Side-chain changes in a nanobody designed against a DUF2533 family protein

The target is a DUF2533 family protein from Bacillaceae, with the sequence: MSVHKEISAHSKKQHELVRTFASLEARREQAIEAAVLLCKEGKPFSVDGINAVTAEINELSQKYTIIPGRKVVTEEMVKEYVARI

The starting nanobody, numbered sequentially along its chain, is: EVQLVESGGGLVQPGGSLRLSCAASGFTFSFFYMSWVRQAPGKGLEWIGRIEDDGSTNYNPSLKSLVTISRDNSKNTLYLQMNSLRAEDTATYYCAKSMEGPFNLRIGLDDPDYWGQGTTVTVSS

Modelled complex:
């Protein structure tokens, strides 16, 4: 994660924060991958699971400036991505 | 954890060609834009170019005729093809992961980036 390069090794608290963010980011990526797969197959998909994780990341980002926020993923974004691949 | 590992550097004669690779892991490669940069001995960083998830590229105008950036999203690999190499192209070449991508629409110089360890290219007779 790019966040890993920005967070120094000065604080055990910051290290745990980076690990928490990395876990949330991975979950968000996995949820996006699942939605993309359904969209590619022409099946119904939802972005709600993605954005539940987006909200968790953004709550963390509001508390800690070293954590980047994430944009809400829309169905249109998933469709546009699938159209390009 | 994000890892970017450059390879393919080495000694090459003037006028030669070289293809560098960057193996990516720890993130969904196709969700992020990627870049190449280089640093010649004793000089600052020089941006080479950026490639989007769909293969669209933007190059440093001074290097555009020398380089081609490509990616293989199925192999999580970024490539830099260099042709007609000159002594002034001697440098350490780095790949970099952007925080921007199709699902991260932040246009941000402020976004953290990840960099590889680099691979060294020496152009010499």

Every structure and binding outcome described here comes from computational prediction, and none has been measured.

The first mutant carries F31Y. Set against the starting design, which is the current lead, it concedes the advantage in predicted binding. In the lead, F31 of the binder's CDR1 loop rests against E29, I32, E33 and Y81, all in helices of the target. Tyrosine keeps the ring and adds only a hydroxyl, yet the mutant cannot be placed reliably on the target. The site may have little room for the extra atom, or no good partner for a polar group. F31 is retained.

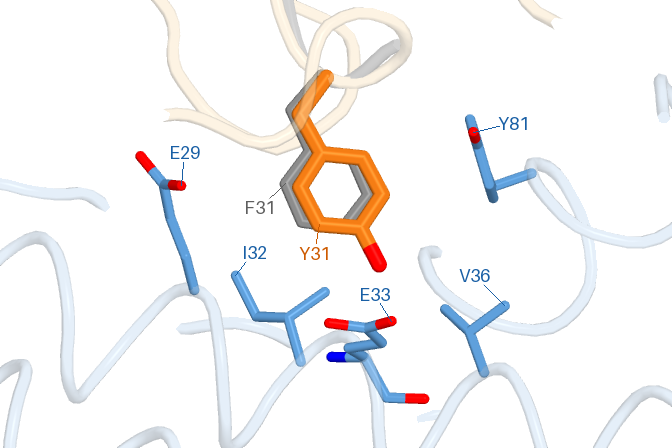
F31Y is shown with the old side chain in gray, the new one in orange, and target residues E29, I32, E33, V36 and Y81 in blue. Here and below, any dashes link polar atoms that lie close in one sampled model; the description keeps to bonds found in a majority of the models.

In predicted binding, the P102A mutant is essentially unchanged. P102, in CDR3, lies against the target's Y81, and alanine does the same. The binder shifts its position, and its S30 gains a backbone hydrogen bond with Y81. A small nonpolar side chain seems sufficient here, even without the rigidity of proline. With no clear gain, the lead keeps P102.

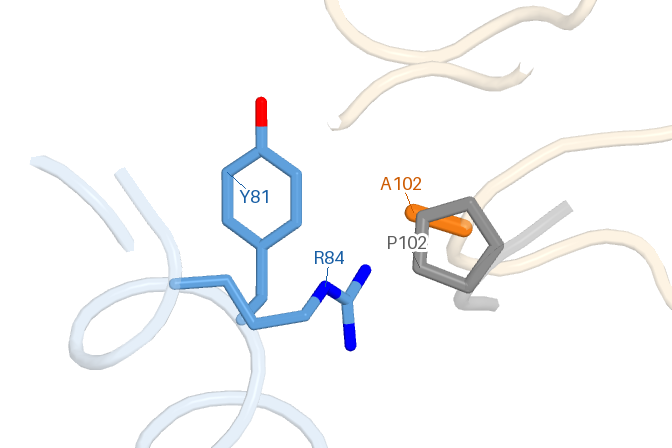
P102A is shown beside target residues Y81 and R84.

The predicted outcome of F31I is a loss of binding. Isoleucine is hydrophobic, like the phenylalanine it replaces, but no dependable complex emerges to show it meeting the target's I32 and Y81. Hydrophobicity alone is apparently not enough: a shorter, branched side chain probably cannot cover the surface that a flat ring does. The lead is unchanged.

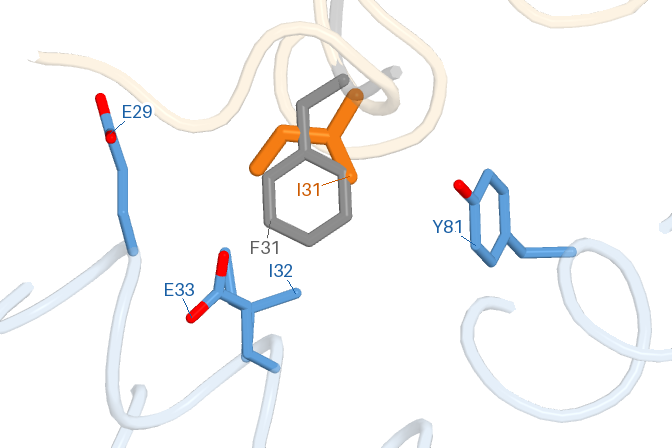
F31I is shown with target residues E29, I32, E33 and Y81.

If F32L is made in the current lead, predicted binding goes down. F32, in CDR1, lies against the target's E29, whereas the leucine mutant has no well-defined position on the target. A planar ring may fit this spot, or support the loop, better than a branched aliphatic group. The mutation is dropped.

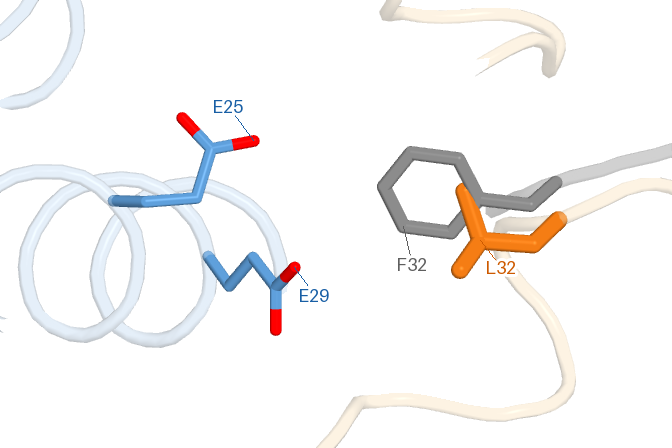
F32L is shown near target residues E25 and E29.

F103Q gives what is predicted to be a far worse binder. In the lead, F103 of CDR3 nestles among the target's I32, V73, M77, V78 and Y81, and makes a backbone hydrogen bond with its R28. With glutamine, there is no convincing placement of the binder. Since glutamine has the same backbone, the likely cause is the exchange of a large nonpolar ring for a polar amide in a hydrophobic patch. F103 stays.

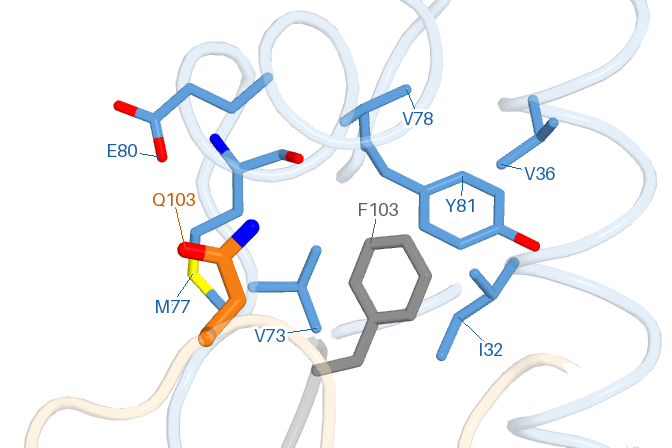
The F103Q mutant is overlaid on the lead's pose, among target residues including I32, V73, M77, V78 and Y81.

When F31K is compared with the current lead, the predicted advantage goes to the lead by a wide margin. Lysine might seem a natural partner for the target's E29 and E33, but F31 also touches the target's I32 and Y81, and the mutant yields no trustworthy complex. A flexible, charged chain is presumably a poor substitute for a ring on that nonpolar surface, whatever acids lie nearby. F31 is again retained.

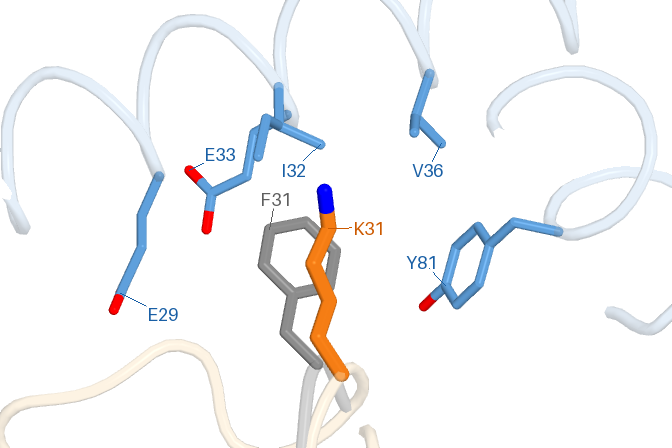
The F31K mutant is overlaid on the lead's pose, with target residues E29, I32, E33, V36 and Y81.

As far as modelled binding goes, the I107G mutant is about the same as the lead. Neither isoleucine nor glycine at this CDR3 position keeps up any contact with the target, which may be why the whole side chain can go at little cost. The mutation is not carried forward.

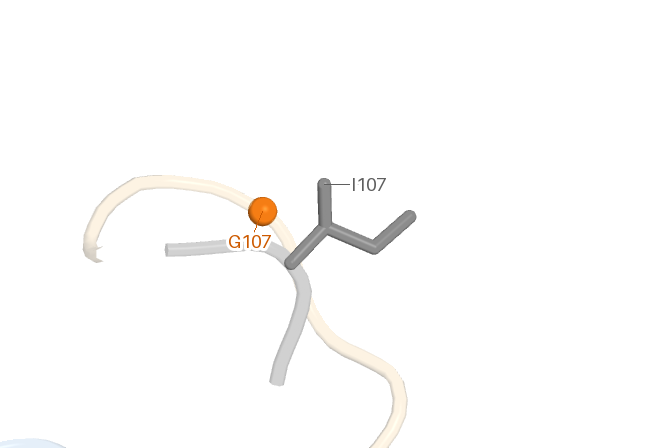
I107G is shown with the earlier binder overlaid on the mutant's pose and no target residue near enough to draw.

The computed result of F31N is weaker binding. Asparagine puts a small polar amide where the ring lay across the target's E29, I32, E33 and Y81, and the complex becomes too uncertain to assign new contacts. Any hydrogen bond it might offer the glutamates seems not to repay the lost nonpolar surface. The lead keeps its phenylalanine.

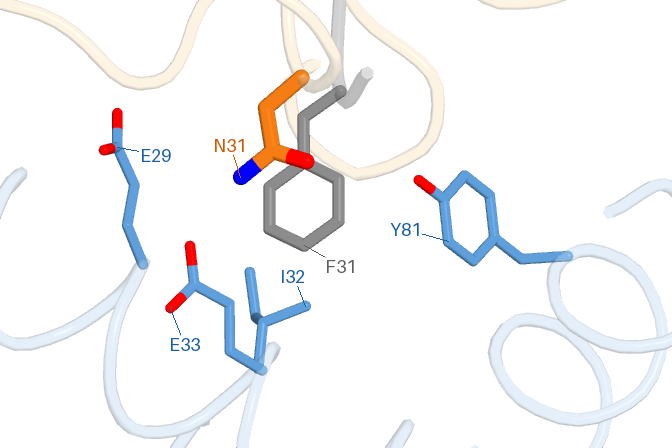
F31N is shown with target residues E29, I32, E33 and Y81.

With Y114M in place, predicted binding stays about where it was. Y114, at the end of CDR3, only grazes the target's K5, and methionine makes no lasting contact. Elsewhere the binder's D111 comes to rest against the target's P68, without evident benefit. Position 114 appears peripheral, and the lead keeps its tyrosine.

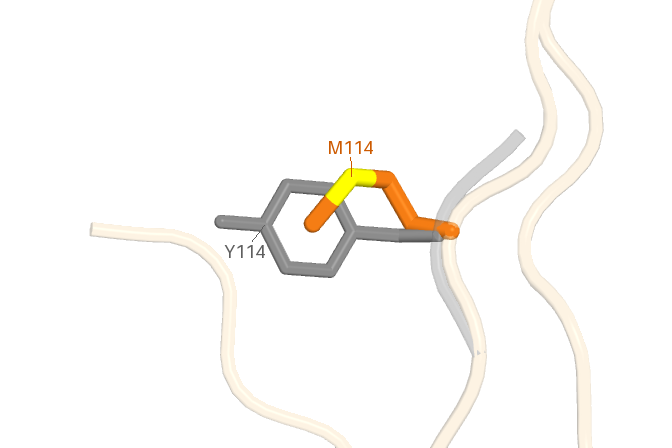
Y114M is shown with the earlier binder superimposed on the mutant's pose and no target residue within drawing range.

M99K is expected to give a worse binder. M99, in CDR3, touches P68 in a loop of the target, while the placement of the lysine mutant is uncertain. That same target loop carries R70, so repulsion between two positive charges is a plausible explanation. The lead stays as it is.

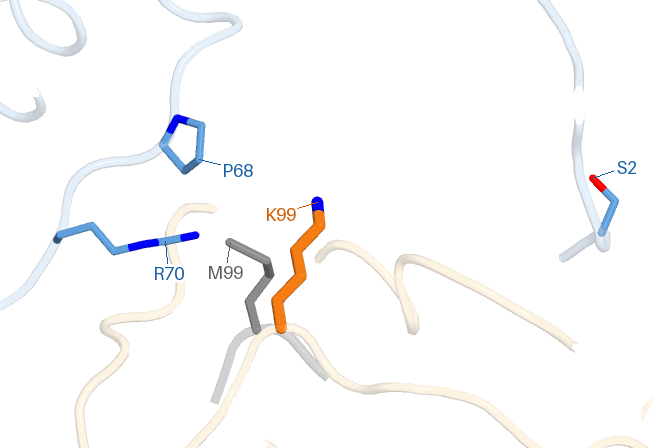
M99K is shown with target residues S2, P68 and R70.

N104T against the current lead is roughly a tie in predicted binding. N104, in CDR3, forms hydrogen bonds with the target's R28 and R70 and also leans on R70. Threonine still leans on R70 but loses the hydrogen bonds, and the binder settles in a different position. Those bonds may contribute little net energy, as is common where water competes for polar groups, or the shift may compensate. The lead keeps N104.

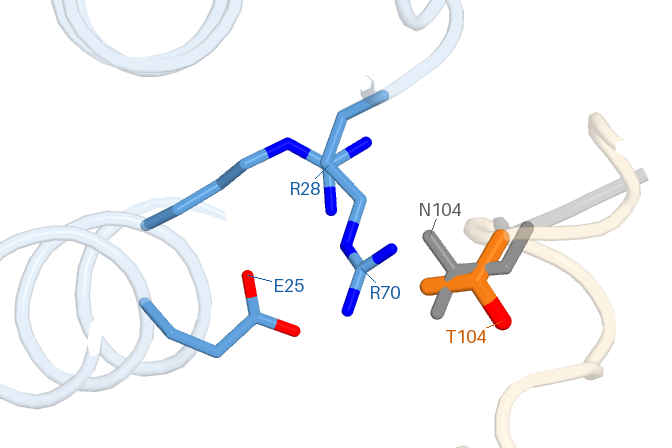
N104T is shown with target residues E25, R28 and R70.

The F27K mutant is severely impaired in predicted binding. F27, in CDR1, hardly reaches the target's E29, yet its replacement leaves no reliable model of the complex. The direct contacts do not explain so large an effect. An aromatic residue here often tucks into the body of an antibody domain and supports CDR1, so lysine may disturb the shape of the loop. F27 is retained.

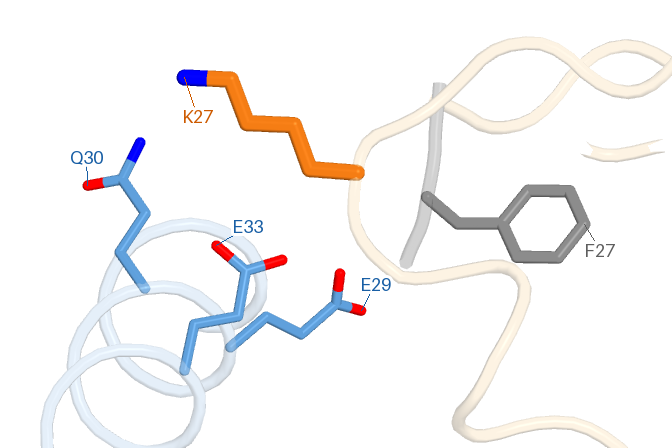
The F27K mutant is overlaid on the lead's pose, near target residues E29, Q30 and E33.

For T28D, the predicted outcome is weaker engagement of the target. T28, in CDR1, hydrogen-bonds to the target's E29 and E33, sits against E33, and adds a backbone hydrogen bond with E29. The aspartate mutant has no clear binding arrangement. A threonine hydroxyl can donate a hydrogen bond to a carboxylate, whereas a charged aspartate side chain cannot and is probably repelled by the glutamates. T28 stays.

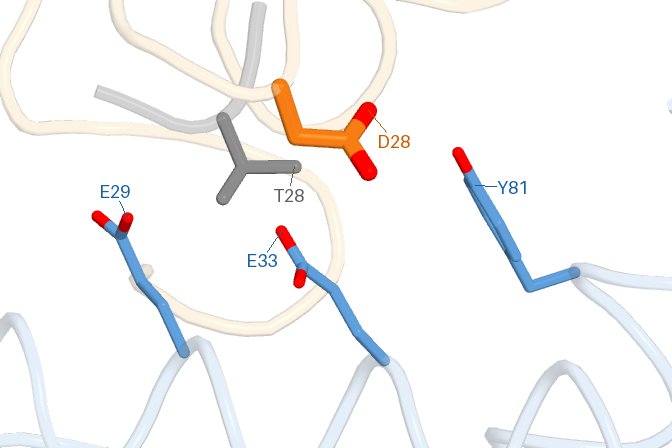
T28D is shown with target residues E29, E33 and Y81.

If F32H is made, predicted binding goes up. Where the binder's phenylalanine simply rests against the target's E29, histidine forms a hydrogen bond with it, and the binder shifts on the target. Histidine keeps the flat ring that leucine lacks and adds a donor, a combination that seems to suit an acidic neighbour. The F32H mutant becomes the current lead.

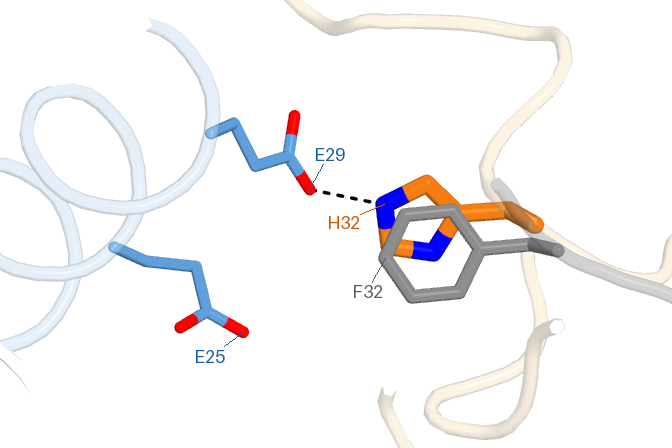
F32H is shown near target residues E25 and E29.

L105P is predicted to give a better binder. L105, in CDR3, only brushes K71 in a loop of the target, whereas proline settles against it. Proline also restricts the backbone, so it may help hold this stretch of CDR3, close to the binder's F103, in a shape that fits the target. The current lead now carries F32H+L105P.

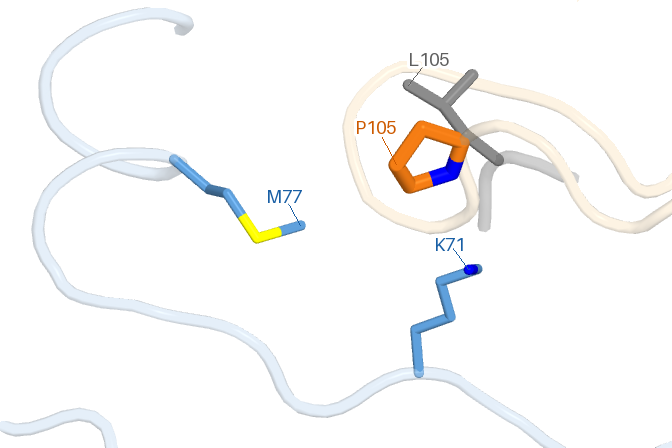
L105P is shown with target residues K71 and M77.

When M99E is set against the current lead, the advantage in predicted binding goes to the mutant. In this lead, M99 makes only glancing contact with the target's P68 and R70. Glutamate lies against both and forms a salt bridge with R70. Nearby, the binder's N104 gives up its hydrogen bond to the target's R28 and gains one to the backbone of the target's K71. Complementary charge is the likely source of the gain, which would also fit the earlier loss with lysine. The current lead becomes F32H+M99E+L105P.

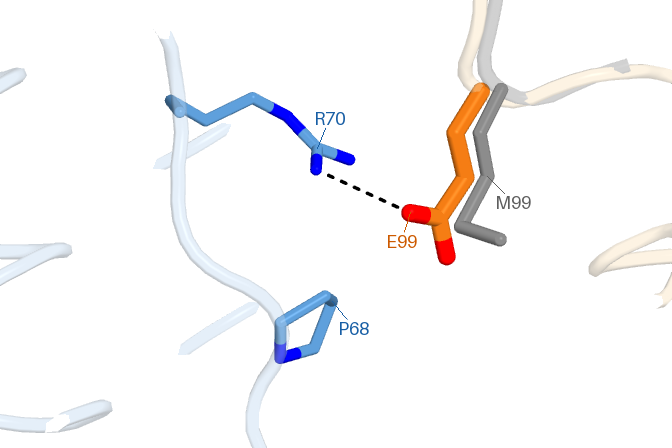
M99E is shown with target residues P68 and R70.

In computed binding, the D54E mutant is about unchanged. D54, in CDR2, forms a salt bridge with the target's R84 in the starting design, but scarcely reaches it in the current lead. Glutamate keeps the charge and adds a methylene group, yet its contact is just as marginal, so the extra length seems to buy nothing. D54 is retained.

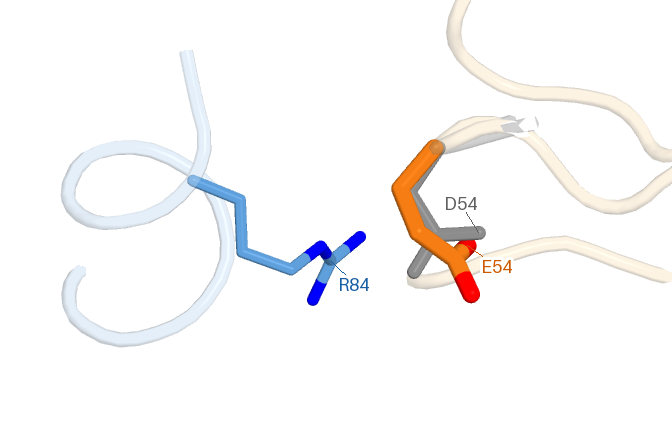
D54E is shown beside target residue R84.

The predicted outcome of E99L is a loss of binding. Leucine still rests on the target's P68, but the contact and salt bridge with its R70 disappear, as does the hydrogen bond from the binder's N104 to the target's K71 backbone. Taken with the methionine and lysine results, this suggests that position 99 benefits from a negative charge more than from nonpolar bulk. E99 stays.

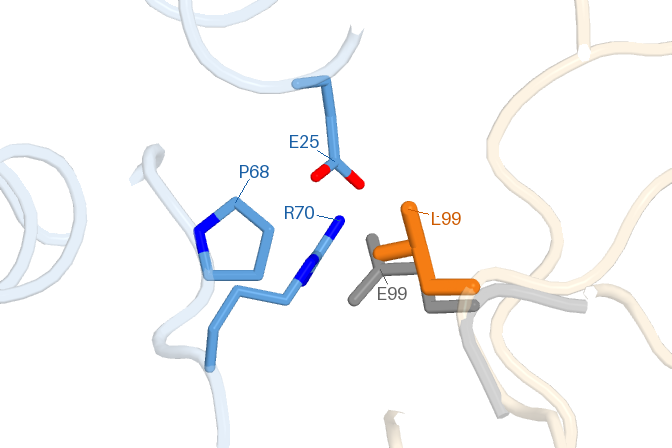
E99L is shown with target residues E25, P68 and R70.

The best design overall is F32H+M99E+L105P. It is predicted to bind far better than the starting design, and its interface is modelled with confidence. Its sequence is: EVQLVESGGGLVQPGGSLRLSCAASGFTFSFHYMSWVRQAPGKGLEWIGRIEDDGSTNYNPSLKSLVTISRDNSKNTLYLQMNSLRAEDTATYYCAKSEEGPFNPRIGLDDPDYWGQGTTVTVSS

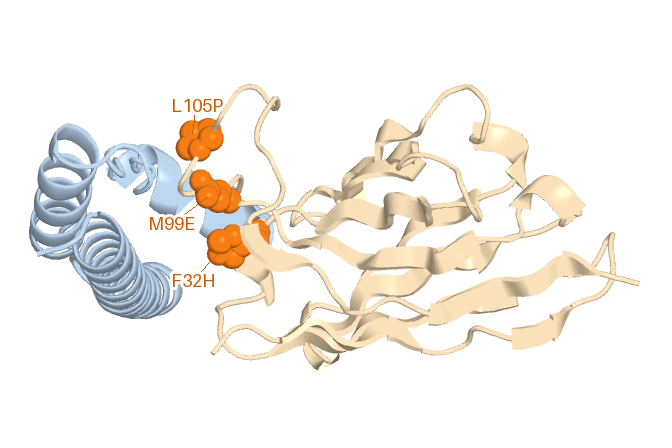
The whole final complex is shown with the target in pale blue, the binder in pale orange, and the side chains of F32H+M99E+L105P as orange spheres.

Against this target, the predictions favor an interface built around two phenylalanines of the binder. F103 sits in the hydrophobic patch formed by the target's I32, V36, V73, M77, V78 and Y81, and F31 covers the adjoining surface at its E29, I32, E33 and Y81. Beside them, a small nonpolar residue at binder position 102 is enough to meet the target's Y81, and proline at 105 lies against the target's K71 and M77.

Around that core, the predictions favor side chains matched to the target's charges. Its E29 and E33 call for hydrogen-bond donors, supplied by the binder's T28 and, for E29, by H32. Its R70 calls for an acid at binder position 99. The binder's D53 also pairs with the target's R84, and its S30 hydrogen-bonds to the target's Y81, although no mutant tests either. Binder positions 54, 104, 107 and 114 each tolerate the one substitution tried, with no predicted gain.

The predictions argue against placing like charges together, as with aspartate at binder position 28 or lysine at 99, and against leucine at 32 or 99. They also disfavor glutamine at 103 and every replacement tried at 31, even tyrosine. F27 is best kept as well, since a residue that hardly meets the target can still matter greatly to predicted binding.